# Substitutions at the interface of a minibinder and a DUF86 protein

A proline set within a helix was the most distinctive residue of the site studied here, on a DUF86 domain-containing protein from Cyanophyceae. Around it lay a largely helical surface that mixed leucines and isoleucines with charged side chains.

Target sequence, possibly a single domain of the protein: MSIQKTVVLTRLKFIGEYLLELRRFESMSLENYLASFDSKIISERIMELIVQAAVDINEHILTRGMKVNSDSNRESFVQLGSYGIITPEVSEELVKSAGLRNILAHRYLEIDYVMLFNSVQVALIYYPIYIEQVAEYISQKK

Starting minibinder, 78 residues: MTLLEKLRAFIDQQGNSEELEAVYTVTAVVYEHNPGDLEALARLFEYALRVAAGENDEESLRKVDAMVDQFEAEARAQ

A model of the two together, with the target as the first chain:
């Protein structure tokens, strides 16, 4: 089975829409963010949705385009980088966001909202670049 | 009109499709983040045109190529 461009584009669209929602935190101070229960819950959920959509794209491209599987969310970003679909810088930064999901899933650890806030800022910078690079990759496939 | 406004108008003329709406949204993200990346924007615009053309006959492909060339020329003139 080959890469289905519509599947990839639809997932990129979702990430773009989630990024629009995430932009409310772009100019928020860390102090105001930490004081706002709503901001913490909303940003946590939006980040989870972004990472899931990106991993779904990564897995789709890797399994159908390269006939390989990844062992983890983090590995899917590493492999996309190694195949040159995204740049090393984008791969390195987004691997960090995949690790955030593991931190958020730990029941016995308190959520590190400083780290989450920083990840939101990184996402606002790098997920638009991820969208651009992946979109360029699939648009070149004739 | 901006590139994004031109693309929106073009897509509206073709009738709605999930793929064209996704291309529009993705192009909007790229345009807002990196409006100077003319190569990426041109490729996304070309992709939208090819989706709208459907079956690729020679005349449709020539029109797409001409429209992309015109877009690139206009973008560089700014």

All structures, and all gains or losses in binding, were computed rather than measured. Each mutant was made from, and compared with, the best design so far, called the template.

In the starting model, the binder's second helix ran from target L9 and K13 to target P128 and R23. Its third helix touched target K5, L9 and Q140.

## 1. E18T, N34K and R43S

Binder E18, in helix 2, had no stable partner, loop residue N34 grazed target E132, and R43 in helix 3 rested against target Q140. Replacing all three was computed to be strongly unfavorable. The mutant could not be placed reliably on the target, and no single substitution could be blamed.

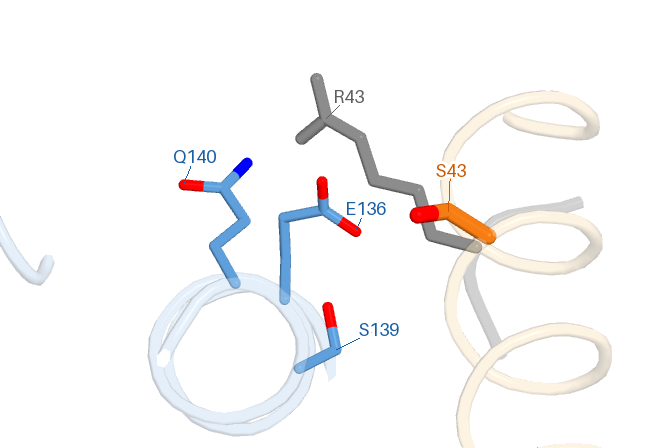
R43S beside target E136, S139 and Q140, with the old side chain in gray, the new one in orange and target residues in blue. In every panel, a dashed line is a polar contact in that particular model; the text goes by what most predictions agree on, which may be fewer bonds.

## 2. Y47I

Isoleucine replaced binder Y47, a helix 3 residue lying against target K5 and L9. Predicted affinity decreased, and no dependable binding mode emerged. In this arrangement of the helices, the shorter side chain may have been unable to reach the tyrosine's partners.

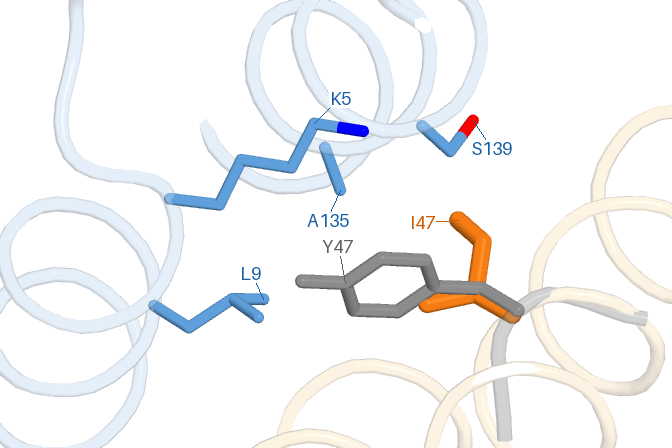
Y47I laid onto the template's pose, with target K5, L9, A135 and S139.

## 3. T25I

Binder T25, which met target K13 from helix 2, became isoleucine. The substitution was predicted to be harmless but offered no clear gain, so it was not kept. I25 touched the same lysine, and binder N34 acquired a hydrogen bond to target E132. Either branched side chain apparently served here.

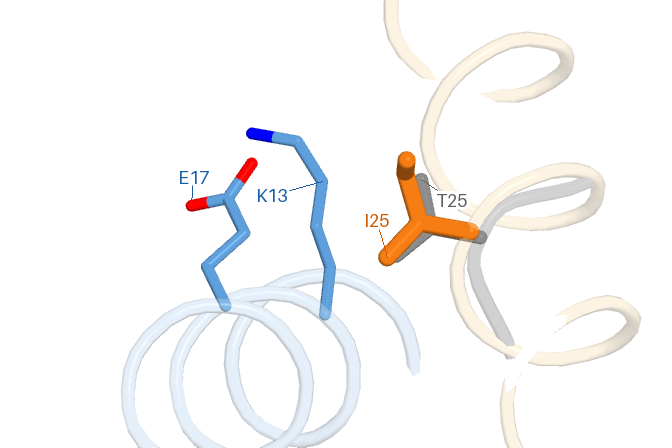
T25I with target K13 and E17.

## 4. E19S

Serine was substituted for binder E19, in helix 2, which only brushed target T6 and L9. The modelled interaction became much weaker, with no well-defined complex. Such light contacts did not explain the loss, although longer-range attraction to the target's lysines could have been involved.

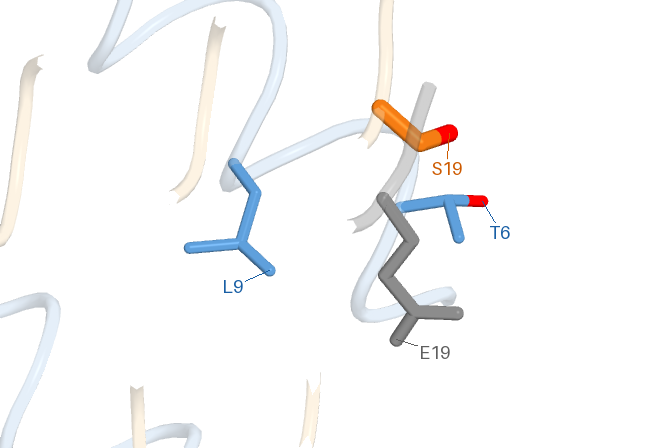
E19S with target T6 and L9.

## 5. E18F

Binder E18, which made no lasting contact, was exchanged for phenylalanine. Predicted affinity was essentially unchanged, and the template was retained. The ring settled against target T10, a contact perhaps too peripheral to matter.

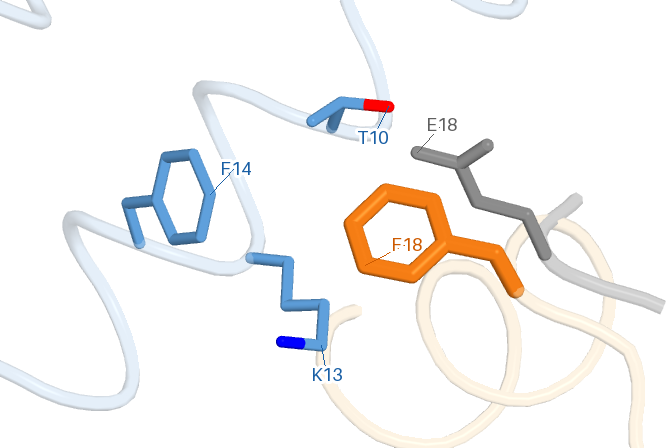
E18F with target T10, K13 and F14.

## 6. Y47I and Q78N

Replacement of binder Y47, the partner of target K5 and L9, was paired with a substitution at the binder's last residue, which had no regular contact. The pair was computed to be unfavorable, and the binder's position was uncertain. The resemblance to mutant 2 suggested that Q78N did little.

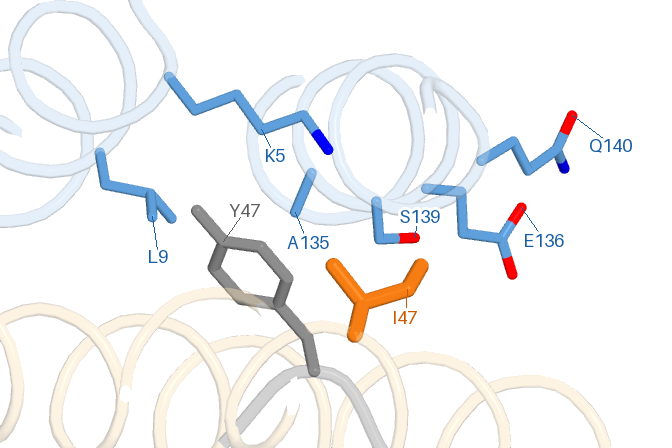
Y47I superimposed on the template's pose, among target residues including K5, L9, A135 and S139.

## 7. V29L, E32N and E39R

In binder helix 2, V29 lay against target P128 and I131, and E32 formed a salt bridge with target R23. E39, in helix 3, had no consistent partner. Changing all three was predicted to be very harmful, leaving no credible binding mode. Loss of the salt bridge and crowding by the larger leucine were both plausible causes, but were not tested separately.

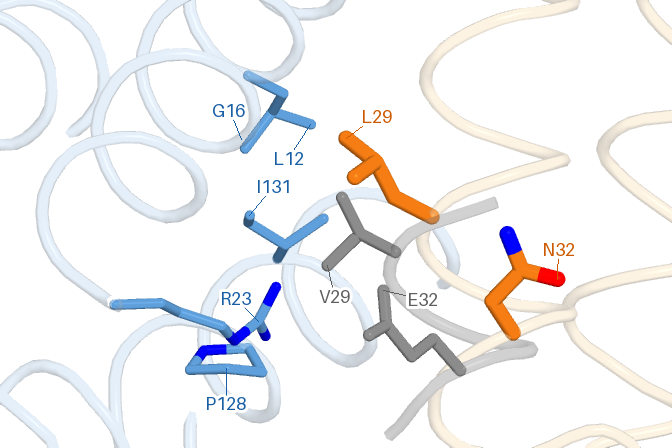
V29L and E32N with target L12, G16, R23, P128 and I131.

## 8. E18L and A22F

Two large hydrophobic residues entered binder helix 2, replacing the unengaged E18 and the small A22, which sat against target L9 and K13. Predicted affinity fell sharply, and the complex could not be modelled with confidence. Since position 18 had tolerated phenylalanine, the likelier problem was a lack of room at position 22.

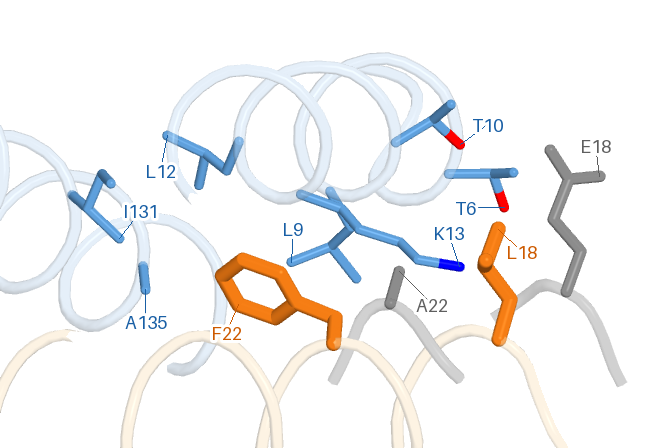
A22F and E18L with target residues including L9, T10, L12 and K13.

## 9. H33W and N34V

Binder H33, at the end of helix 2, contacted target P128 and I129, while the adjacent N34 skimmed target E132. With tryptophan and valine in their places, the modelled interaction grew stronger, and this mutant became the template.

W33 spread across target L19, R23, L124 and P128, and V34 took over the contacts with P128 and I129. Binder V29 lost touch with target I131. Broader coverage of the nonpolar surface around the proline probably helped, though the share of each substitution was unknown.

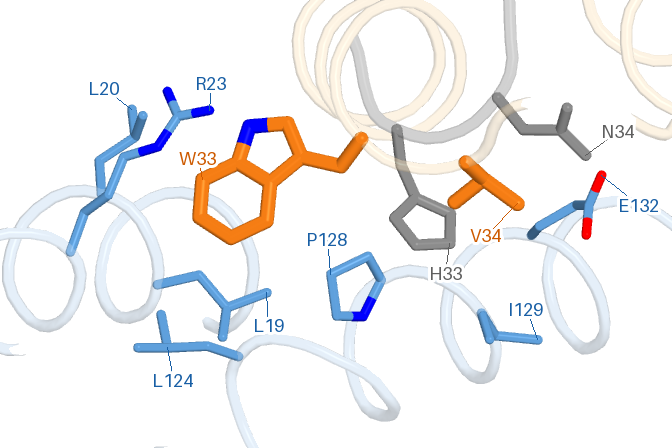
H33W and N34V with target residues including L19, R23, L124, P128 and I129.

## 10. Y47I

In the new template, binder Y47 lay against target L9 and S139. Its replacement by isoleucine was predicted to be harmful. I47 kept the contact with S139 but not with L9, again suggesting insufficient reach in this pose.

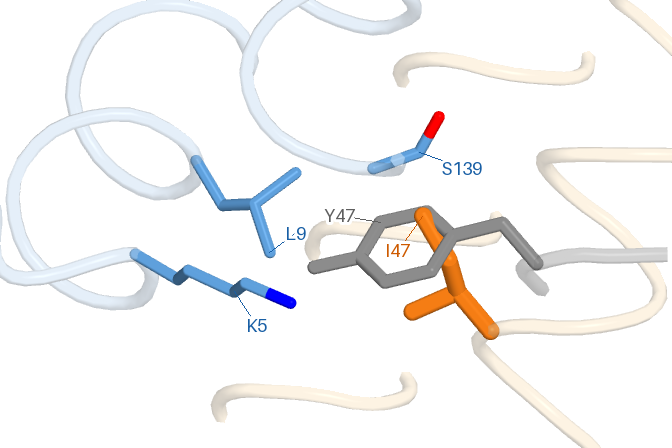
Y47I with target K5, L9 and S139.

## 11. E19S, E21Q and V30I

Three residues of binder helix 2 were changed: E19 lightly touched target T6 and L9, E21 grazed target K13, and V30 pressed on target E132. A large decrease in predicted affinity followed. S19 brushed only T6, while Q21 and I30 kept their predecessors' partners. These small differences explained little, but E19S had been costly on its own and was the leading suspect.

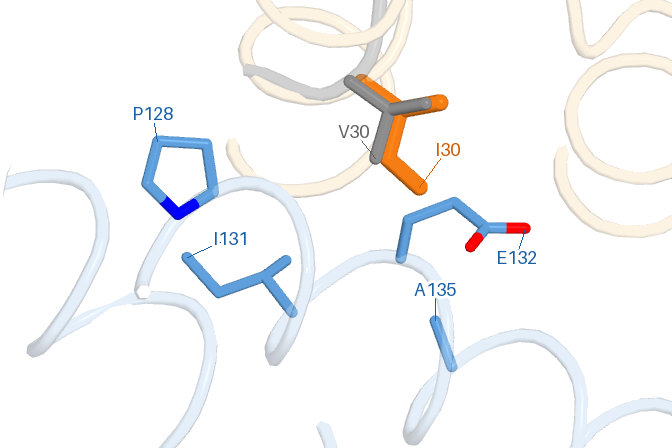
V30I with target P128, I131, E132 and A135.

## 12. Y47I and R50K

Both substitutions fell in binder helix 3, where Y47 contacted target L9 and S139 and R50 had no settled partner. The combination was computed to be highly unfavorable and yielded no trustworthy pose. With tryptophan at position 33, the lysine evidently did not make up for the missing tyrosine.

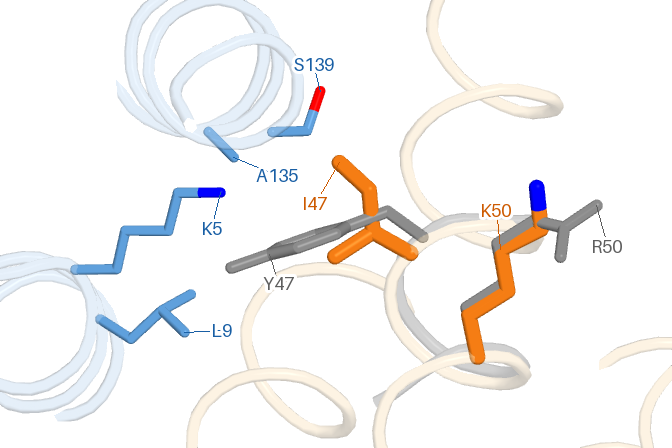
Y47I and R50K laid onto the template's pose, with target K5, L9, A135 and S139.

## 13. E19Q, V34Y and R43H

Before substitution, binder E19 just reached target T6 and L9, V34 covered target P128 and I129, and R43 formed a salt bridge with target E136. The modelled interaction weakened greatly, and the binder's placement became unclear. Removing the charge at 19, adding bulk at 34 or breaking the salt bridge could each have contributed.

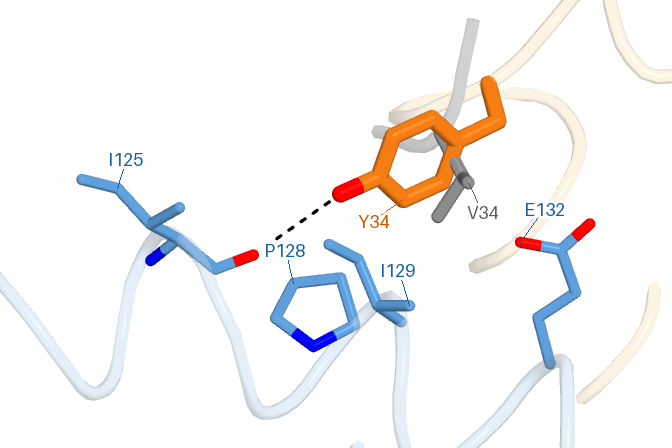
V34Y with target I125, P128, I129 and E132.

## 14. W33H, Y47I and R50K

Binder W33, which spanned target L19, R23, L124 and P128, reverted to histidine. Y47, against target L9 and S139, and the unpartnered R50 were replaced as in mutant 12. Predicted affinity increased greatly, and the mutant was adopted as the template.

The binder shifted on the target. H33 lay against target I125 and P128 and hydrogen-bonded to the I125 backbone, while I47 met target A135 and K50 met target S139. Binder V29, V30 and V51 gained contacts with target L20, I131 and L9, respectively. Binder V34 left P128, and binder D37 no longer sat close to the like charge of target E132.

Only position 33 distinguished this mutant from mutant 12, so histidine was decisive in this background. Yet histidine had also accompanied I47 in mutant 2, which lacked V34 and K50. The residues probably acted together, with the smaller side chains at 33 and 47 permitting a closer fit.

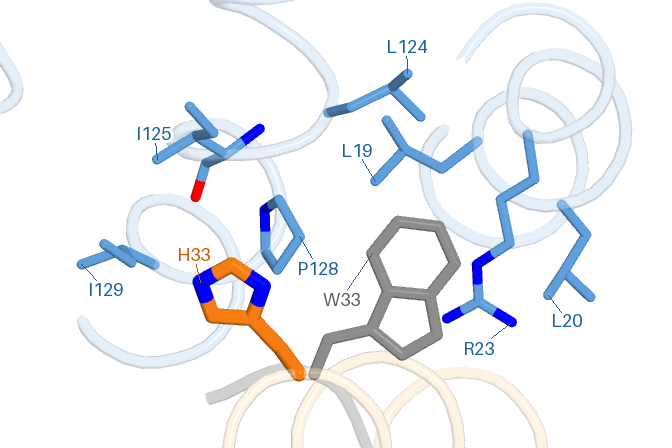
W33H with target residues including L19, R23, L124, I125 and P128.

## 15. T25K, V30M and A52L

In binder helix 2, T25 now contacted target K13 and G16, and V30 contacted target I131 and E132. A52, in helix 3, was at the fringe of target L9. Enlarging all three was predicted to be very harmful, and no reliable complex resulted. Lysine may have been repelled by target K13, or the longer side chains may have overfilled the interface.

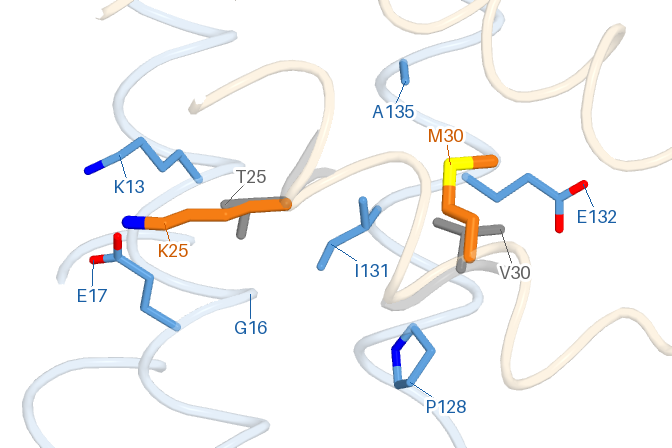
V30M and T25K overlaid on the template's pose, with target residues including K13, G16, I131 and E132.

## 16. E19K and I47Y

The charge of binder E19, in marginal contact with target L9, was reversed, and I47, against target A135, returned to tyrosine. The modelled interaction became far weaker, without a convincing pose. The result matched the earlier losses on replacing E19, although tyrosine might also have been too large for the shifted interface.

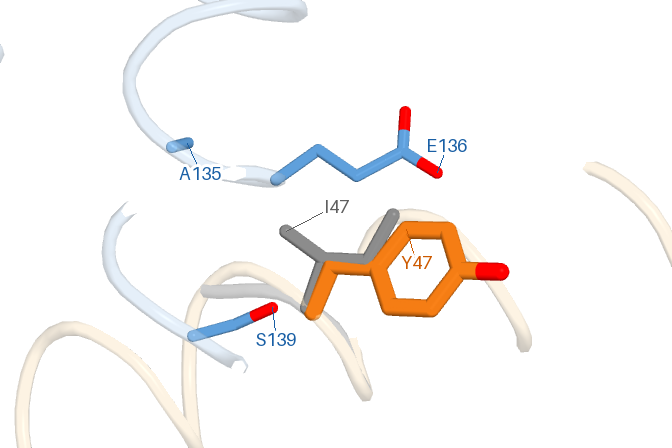
I47Y laid onto the template's pose, with target A135, E136 and S139.

## 17. T25I

Isoleucine again replaced binder T25, this time lying against both K13 and G16 of the target. The substitution was computed to be favorable and was kept. I25 retained both contacts, and binder K50 gained a backbone hydrogen bond to target K5. The contrast with the neutral mutant 3 may have reflected the shifted pose, in which a nonpolar side chain could cover the helix surface left open by glycine.

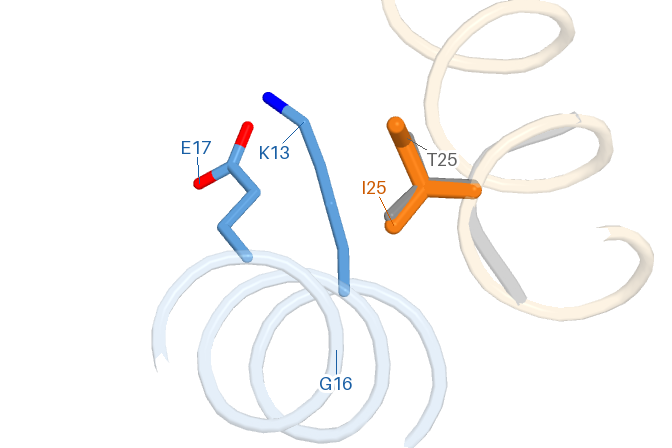
T25I with target K13, G16 and E17.

## The resulting design and the target's preferences

Mutant 17 was the best design overall. It differed from the start by T25I, N34V, Y47I and R50K, had much higher predicted affinity, and formed a confidently modelled interface.

Final sequence: MTLLEKLRAFIDQQGNSEELEAVYIVTAVVYEHVPGDLEALARLFEIALKVAAGENDEESLRKVDAMVDQFEAEARAQ

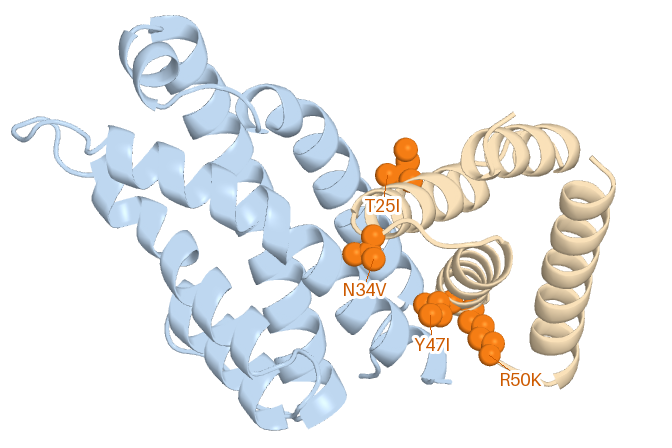
The final complex, with the target in pale blue, the binder in pale orange and side chains that differ from the start as orange spheres.

The predictions favored a row of compact, nonpolar side chains along binder helix 2. A22 met target L9 and K13, I25 met K13 and G16, V26 met L12, V29 met G16, L20 and P128, and V30 met I131 and E132. Polar contacts completed the row, with the acidic binder E32 paired to target R23 and binder H33 bonded to the backbone of target I125.

On helix 3, the favored design placed aliphatic L44 against target E132, I47 against A135, and V51 among L9, A135, I138 and S139. Binder K50 rested on target S139 and, like G54, made a backbone hydrogen bond to target K5. Binder N56 bonded to the same lysine and to the backbone of target S139 and K141. H33, V34, I47 and K50 were favored as a set, since tyrosine was preferred at 47 before the pose shifted.

The predictions disfavored every mutant that replaced binder E19, despite its slight contacts. They also argued against larger residues at 22, 29 and 30, tyrosine at 34, lysine at 25 and the loss of E32 or R43, although these substitutions were tested only in combination with others.